# Designing an antibody Fv against a BrnT family toxin

The target is a BrnT family toxin: MRSPRFTWDPAKNRLNLAKHGIAFEDVVSMFDGPRAERQDDRFDYGEIRNVAIGLANGHETTVIYTVNDDGQIRIISAWRSIEG

The starting Fv, numbered sequentially along each chain: VH: QVQLQQSDAELVKPGASVKISCKASGYTLTGLQMHWVKQKPEQGLEWIGYINLNYGKAKYNEKFKGKATLTADKSSSTAYMQLNSLTSEDSAVYFCKMTAAKYWGQGTTLTVSS VL: DIVMTQSQKFMSTSLGNRVSVTCKASQNVGNSVAWFQQKPGQSPKTLIYSASTRASGVPDRFTGSGSGTDFTLTINNVQSEDLAEYFCQQRYSYPWTFGGGTKLEIK

Co-folded model of the target and the binder:
């Protein structure tokens, strides 16, 4: 499920839920709250990917996203952040 | 919606430097990049580089390293491009374009004239 | 650098016609292509991103298609306000590169 503010590939959402136990619908509220953000510079992506770390349903969650020309947030992956 | 306002046209002499600004408004995300593009009628559009407005991280087209320096002021939501050692080849219209915007900045015309 | 080639520099058409602007990449760029419209005296605006996604507010008579190396912007039912220059751009790798542009005029 997408809102006009957010978009994603439904297949990636299903894979993310299977792999990480997180559906993208459940992380969108993190973008209305405080979060740490940085650019994902591990690779020279032609379209920039961003890392956001914040709370989703009370758990620290890491989200990888990009932004399109319409200003929509496209969620690429999400997982619970692991304490070190 | 994102709005981009660029600084006024510049007329400068060869060898000088110029600093062009692009002020962004109407956005709330911190993960956005400001891209800069050069347009000359005979050479079309050339990507110069980008800078992230919040982190100050920049990436350059190799052709413009040493010519262009990209900076940002997070508090004013303004990106800057400094062009050094100007020659007539630098005469062009320069645009800013932000990741989340479908409309580019209005352009800043630079004329390098002796 | 990836070269984006728009082989037609000028195109002429009549109101109501269908025109196609082509763009060829020198290597596979997936669907990481955008199309821009620049009207005389104005800055560019995005028409299409991700090869076929119409930006909000763009009339549905504008259609983007293609993947890999061959991309097309199709304008159906050409209107007078479509007089502009059209550019493709790849966003697959840095440096980002643009096609040379195609100027559309109406007889």
């Amino acid at each position: 499920m997408r809102s006009p503010r957010f978009t994603w590939d439904p297949a990636k959402n299903r894979l993310n839920l299977a792999k990480h136990g997180i559906a993208f619908e459940d992380v969108v509220s993190m973008f209305d709250g405080p979060r740490a953000e940085r650019q994902d510079d591990r690779f020279d992506y032609g379209e920039i990917r961003n890392v956001a770390i914040g709370l989703a349903n009370g758990h620290e969650t890491t989200v990888i996203y990009t932004v399109n020309d319409d200003g929509q947030i496209r969620i690429i992956s999400a997982w619970r952040s692991i304490e070190g | 919606q994102v709005q981009l306002q660029q600084s006024d046209a510049e007329l400068v002499k060869p060898g000088a430097s110029v600093k062009i600004s692009c002020k962004a408004s109407g956005y709330t995300l911190t993960g956005l990049q400001m891209h800069w593009v050069k347009q000359k009628p005979e050479q079309g559009l050339e990507w110069i580089g980008y800078i992230n407005l919040n982190y100050g991280k920049a990436k350059y087209n190799e052709k413009f390293k040493g010519k262009a320096t990209l900076t940002a002021d997070k508090s004013s939501s303004t990106a800057y491009m400094q062009l050094n050692s100007l020659t007539s080849e630098d005469s062009a219209v320069y645009f800013c374009k932000m990741t989340a915007a479908k409309y580019w900045g209005q352009g800043t015309t630079l004329t390098v004239s002796s | 650098d990836i070269v984006m080639t728009q082989s037609q520099k000028f195109m002429s058409t009549s109101l109501g016609n269908r025109v196609s602007v082509t763009c060829k990449a020198s290597q596979n760029v997936g669907n990481s292509v955008a199309w821009f419209q620049q009207k005389p005296g104005q800055s560019p605006k995005t028409l299409i991103y991700s090869a076929s996604t119409r930006a909000s507010g763009v009339p549905d008579r504008f259609t983007g298609s293609g993947s890999g190396t061959d991309f097309t912007l199709t304008i159906n039912n050409v209107q007078s306000e479509d007089l502009a220059e059209y550019f493709c751009q790849q966003r697959y790798s840095y440096p980002w590169t643009f096609g040379g542009g195609t100027k559309l005029e109406i007889k």

All structures and binding changes here are computed predictions, not measurements.

## Candidate 1

Are heavy-chain A100->D and K102->R, with light-chain Y49->N, likely to strengthen binding?

Prediction: No, they probably weaken it greatly, so the starting Fv remains the working design.

Originally, heavy-chain A100 grazes target V67 through G71, heavy-chain K102 forms a backbone hydrogen bond with target D69, and light-chain Y49 hydrogen-bonds to target N68 and D70. The variant cannot be placed reliably. An aspartate may be repelled by this acidic loop, but no mutation can be singled out.

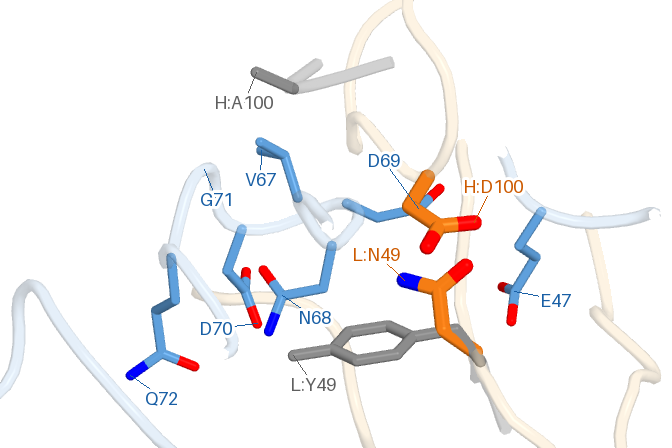
Heavy-chain A100->D and light-chain Y49->N on the earlier pose, with old side chains gray, new ones orange, and target E47 and V67 through Q72 blue. Here and below, any dashes link polar atoms that lie close in one sampled model; the discussion ignores those that don't recur across predictions.

## Candidate 2

Would you expect heavy-chain A100->V and K102->I, with light-chain Y92->F, to destabilise the complex?

Prediction: Yes, it is likely much less stable, and the mutations are dropped.

The Fv docks differently. Heavy-chain V100 lies against target P34 and R35, while heavy-chain I102 loses the backbone bond to target D69. Light-chain residue 92 moves from near target G46 to M1 through P4. These hydrophobic replacements may together disfavor the original arrangement.

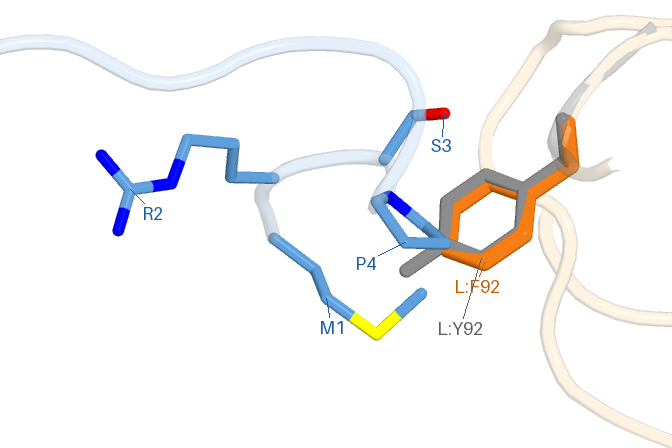
Light-chain Y92->F beside target M1 through P4, with the old binder overlaid on the new pose.

## Candidate 3

Should I prioritize light-chain S32->R when choosing which binders to make?

Prediction: No particular reason; computed binding is about unchanged, and the working design stays.

Serine only brushes target E47. Arginine forms a salt bridge with it and hydrogen-bonds to the target Y45 backbone. However, it also nears the positive target R49, and heavy-chain T30 loses its bond to target E37, so gains and costs may cancel.

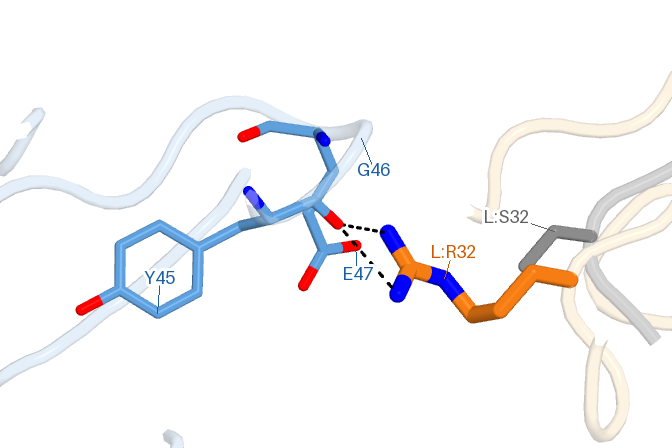
Light-chain S32->R with target Y45, G46 and E47.

## Candidate 4

Is the heavy-chain A100->K variant predicted to bind more strongly or more weakly than the working design?

Prediction: Far more weakly, so alanine stays.

Alanine sits lightly against target V67 through G71, and lysine yields no dependable pose. A positive charge might seem suited to target D69 and D70, but this position probably lacks room for a long side chain.

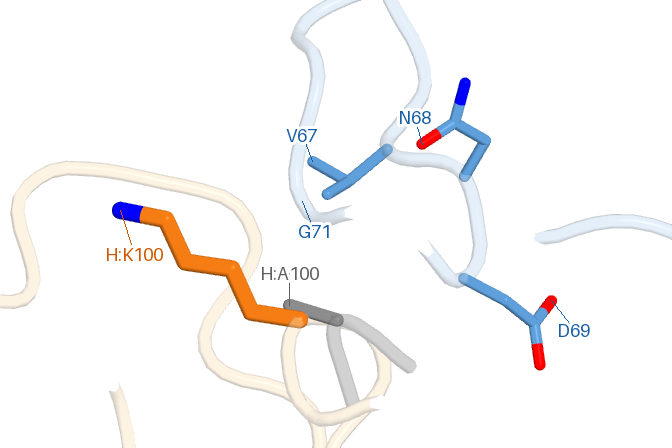
Heavy-chain A100->K with target V67, N68, D69 and G71.

## Candidate 5

With heavy-chain Y50->F and light-chain Y49->D, is the binder expected to become less sticky toward the target?

Prediction: Yes, much less sticky, and neither mutation is kept.

Heavy-chain Y50 hydrogen-bonds to target Q39, and phenylalanine lacks its hydroxyl. Light-chain Y49 rests on target N68, D69 and D70, where aspartate would bring like charges together. Either could contribute, but the variant's placement is too uncertain to tell.

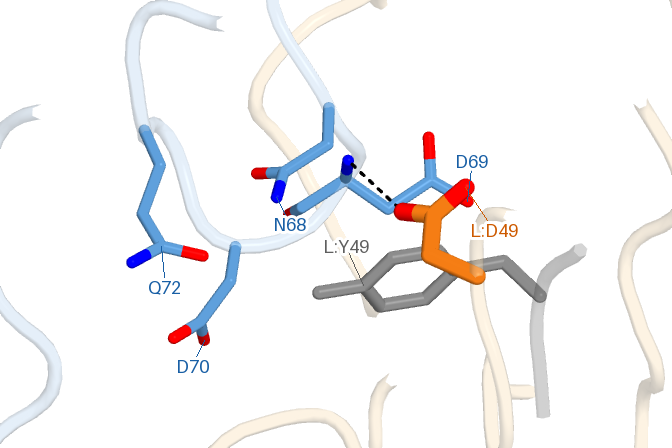
Light-chain Y49->D with target N68, D69, D70 and Q72.

## Candidate 6

Are heavy-chain T99->Q and light-chain S32->R likely to strengthen binding?

Prediction: Yes, likely. Both enter the working design.

Heavy-chain T99 rests against target V67. The longer glutamine, whose amide can donate and accept hydrogen bonds, reaches target E47 and I48 and bonds to T66 and the backbones of I48 and V67. Its own backbone pairs with that of target D69. Light-chain R32 again bridges to target E47. Since arginine alone is neutral in candidate 3, glutamine probably supplies the gain, by itself or in cooperation with it.

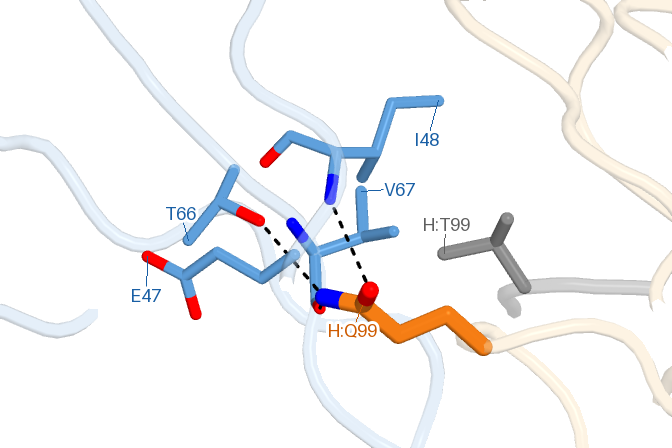
Heavy-chain T99->Q with target E47, I48, T66 and V67.

## Candidate 7

Would you expect light-chain R91->Y and S93->N to destabilise the complex?

Prediction: Yes, probably severely, so both are discarded.

Light-chain R91 forms a salt bridge with target D69, whereas light-chain S93 only skims target D44 and G46. Losing the charge pair is a plausible cause, though the mutations come together and give no trustworthy pose.

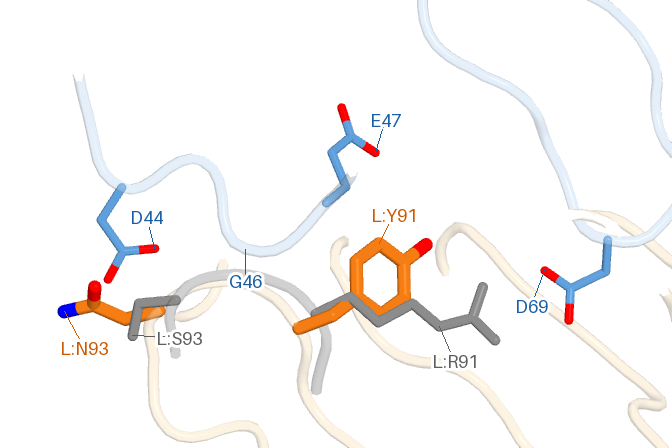
Light-chain R91->Y and S93->N on the earlier pose, with target D44, G46, E47 and D69.

## Candidate 8

Does light-chain S56->N deserve priority when choosing binders to make?

Prediction: Not particularly; expected binding is about the same, and serine stays.

Both residues hydrogen-bond to target D70 through their backbone. Asparagine trades serine's side-chain bond for packing against that same residue, apparently an even exchange.

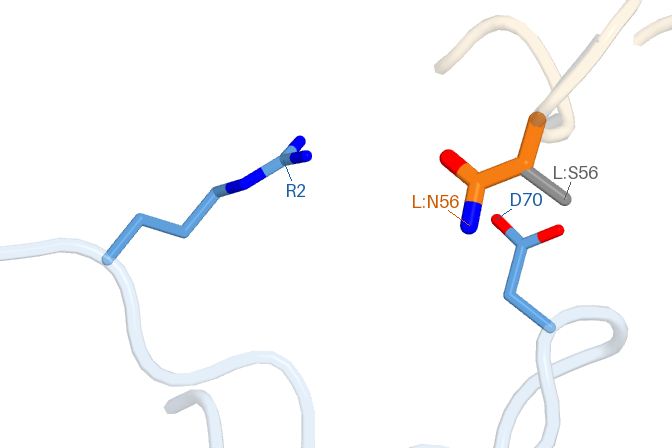
Light-chain S56->N with target R2 and D70.

## Candidate 9

Do heavy-chain G31->A and A100->S, with light-chain R32->S, give a stronger or weaker predicted binder than the working design?

Prediction: Weaker, and none is carried forward.

Heavy-chain A31 gains contact with target V67, while heavy-chain residue 100 exchanges packing there for a backbone bond to target G71. Light-chain S32 gives up arginine's links to target Y45 and E47, and heavy-chain Q99 loses its contact with target E47 and its bond to I48. These losses may outweigh the gains, though the individual effects are unresolved.

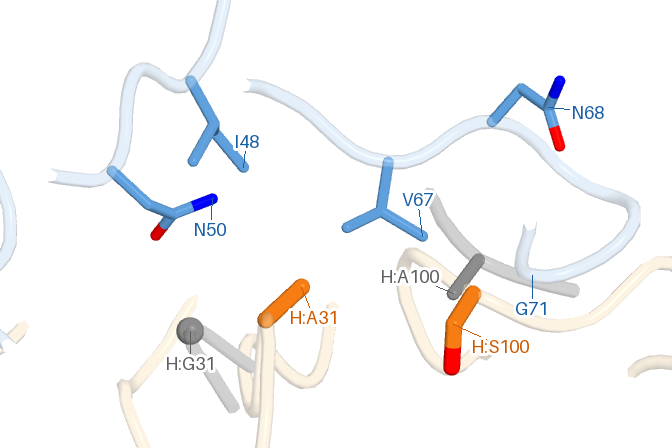
Heavy-chain A100->S and G31->A with target I48, N50, V67, N68 and G71.

## Candidate 10

With light-chain Y49->T, is the binder likely to become less sticky?

Prediction: Yes, less sticky, so tyrosine stays.

Tyrosine lies across target N68, D69 and D70, hydrogen-bonding to N68 and D70. Threonine retains only the packing against target D69. It also has a hydroxyl, but seems too short to reach the same partners.

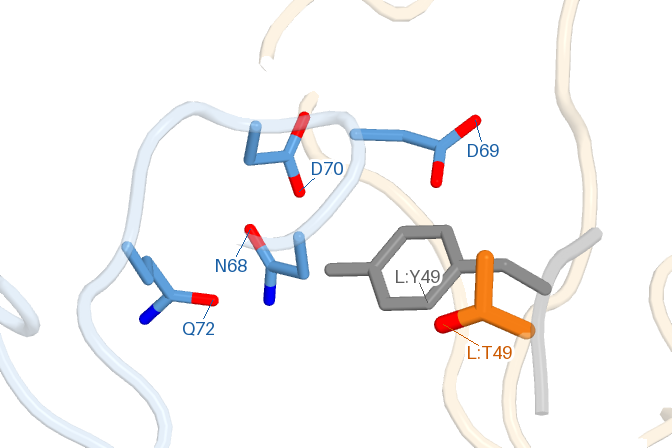
Light-chain Y49->T with target N68, D69, D70 and Q72.

## Candidate 11

Is heavy-chain Q33->W likely to strengthen binding?

Prediction: Yes, likely, and it joins the working design.

Glutamine contacts target I48. Tryptophan keeps that contact, extends to target Q39 and hydrogen-bonds to target N50. Its broad ring and NH donor appear to suit this partly hydrophobic, partly polar patch, even though heavy-chain N52 and Q99 lose bonds to target Q39 and I48, respectively.

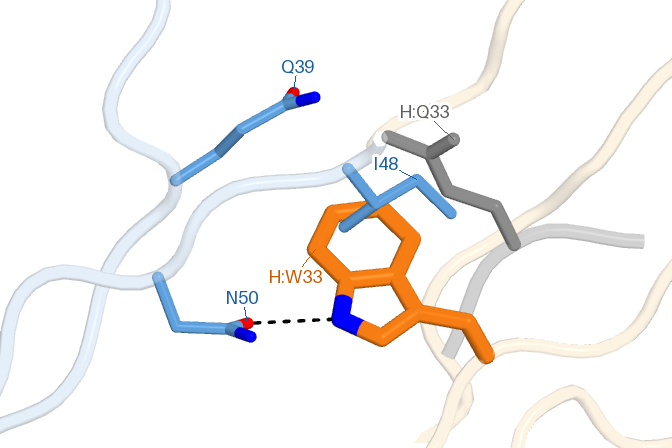
Heavy-chain Q33->W with target Q39, I48 and N50.

## Candidate 12

Would you expect heavy-chain G31->P and A100->G, with light-chain S56->G, to destabilise the complex?

Prediction: No, it is likely stabilised. The working design takes all three.

Heavy-chain G31 hardly meets target Y65 and V67, whereas proline sits against target E37. Heavy-chain G100 swaps packing against target V67 for a backbone bond to G71. Light-chain G56 keeps only the backbone bond to target D70. Heavy-chain L29 also gains contact with target V67 and I73, and heavy-chain T30 bonds to target R35. Proline's rigidity and glycine's flexibility may help the loops settle, but credit belongs to the set.

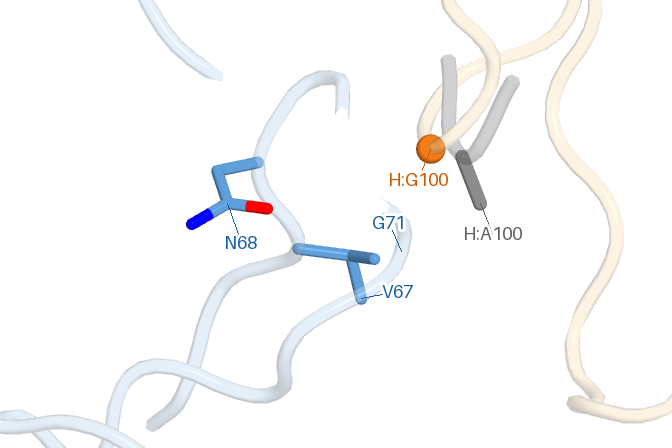
Heavy-chain A100->G with target V67, N68 and G71.

## Candidate 13

Should I prioritize making the light-chain Y94->I variant?

Prediction: No, deprioritize it; modelled binding falls, and tyrosine is retained.

Tyrosine spans target D44, G46 and E47. Isoleucine preserves only the packing and backbone bond at target D44. A branched side chain probably covers this loop less well than a flat ring, despite a new bond from light-chain S93 to target D44.

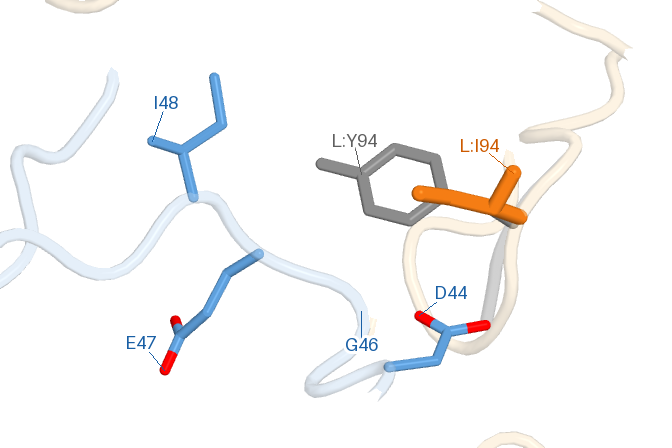
Light-chain Y94->I with target D44, G46, E47 and I48.

## Candidate 14

Is the heavy-chain L29->M variant expected to be a stronger or weaker binder than the working design?

Prediction: Neither, about on par, so leucine stays.

Leucine nestles against target V67 and I73, and methionine against target F31, Y65 and I73. This hydrophobic patch seems to accept either shape.

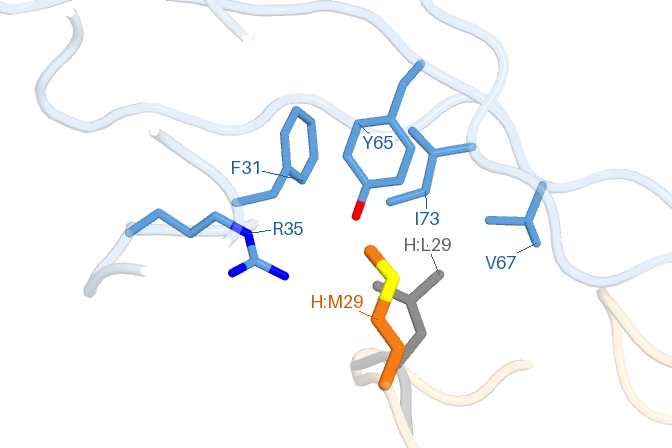
Heavy-chain L29->M with target F31, R35, Y65, V67 and I73.

## Candidate 15

Would you expect heavy-chain Y55->I to make the binder less sticky?

Prediction: Yes, less sticky, and the mutation is set aside.

Tyrosine leans on target R38 and hydrogen-bonds to the target Q39 backbone. Isoleucine makes no lasting contact, probably because it lacks the reach and the hydroxyl. Heavy-chain L29, T30 and K57 lose contacts too.

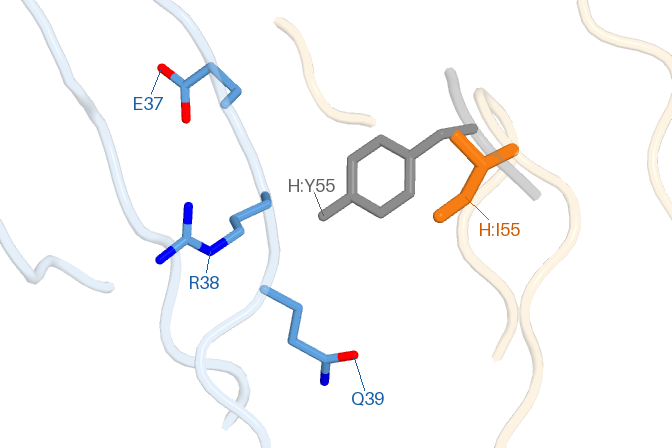
Heavy-chain Y55->I with target E37, R38 and Q39.

## Candidate 16

Is heavy-chain W33->E, with light-chain S93->T and Y94->V, likely to strengthen binding?

Prediction: No, it probably weakens it sharply, and the working design stands.

Heavy-chain E33 still meets target I48 but loses tryptophan's contacts with Q39 and N50. Light-chain V94 lets go of target D44 and E47 and merely brushes G46, while light-chain residue 93 stays peripheral. Removing both aromatic rings plausibly explains the drop, though their shares are unknown.

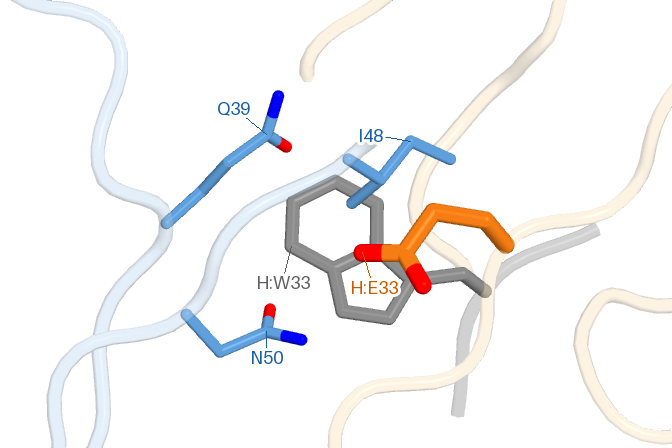
Heavy-chain W33->E with target Q39, I48 and N50.

## The final design and what the predictions favor

The best design carries heavy-chain G31->P, Q33->W, T99->Q and A100->G, with light-chain S32->R and S56->G. It is predicted to bind far better than the start, with a confidently modelled interface.

Its sequence: VH: QVQLQQSDAELVKPGASVKISCKASGYTLTPLWMHWVKQKPEQGLEWIGYINLNYGKAKYNEKFKGKATLTADKSSSTAYMQLNSLTSEDSAVYFCKMQGAKYWGQGTTLTVSS VL: DIVMTQSQKFMSTSLGNRVSVTCKASQNVGNRVAWFQQKPGQSPKTLIYSASTRAGGVPDRFTGSGSGTDFTLTINNVQSEDLAEYFCQQRYSYPWTFGGGTKLEIK

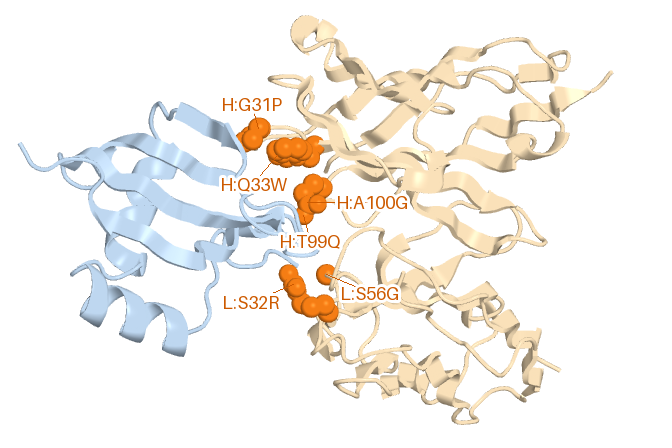
The final complex, with the target pale blue, the binder pale orange and side chains that differ from the start as orange spheres.

At the target's acidic D69 and D70 loop, the predictions favor a binder with salt bridges from heavy-chain K97 and K102 and light-chain R91, plus hydrogen bonds from light-chain T46 and Y49. Nearby, they favor a long polar glutamine at heavy-chain 99 and minimal bulk at heavy-chain 100.

Around target R38, Q39, I48 and N50, they favor aromatics that also hydrogen-bond: heavy-chain W33, Y50 and Y55. Light-chain Y94 and W96 meet the target loop from D44 to E47. Heavy-chain 29 accepts leucine or methionine, and light-chain 56 appears to work mainly through its backbone. Heavy-chain P31 and G100 and light-chain R32 and G56 are favored only as parts of combinations.

The predictions argue against enlarging heavy-chain 100, even with a complementary charge, and against replacing interface aromatics with smaller side chains. More tentatively, they disfavor adding acids or removing positive charges beside target D69 and D70.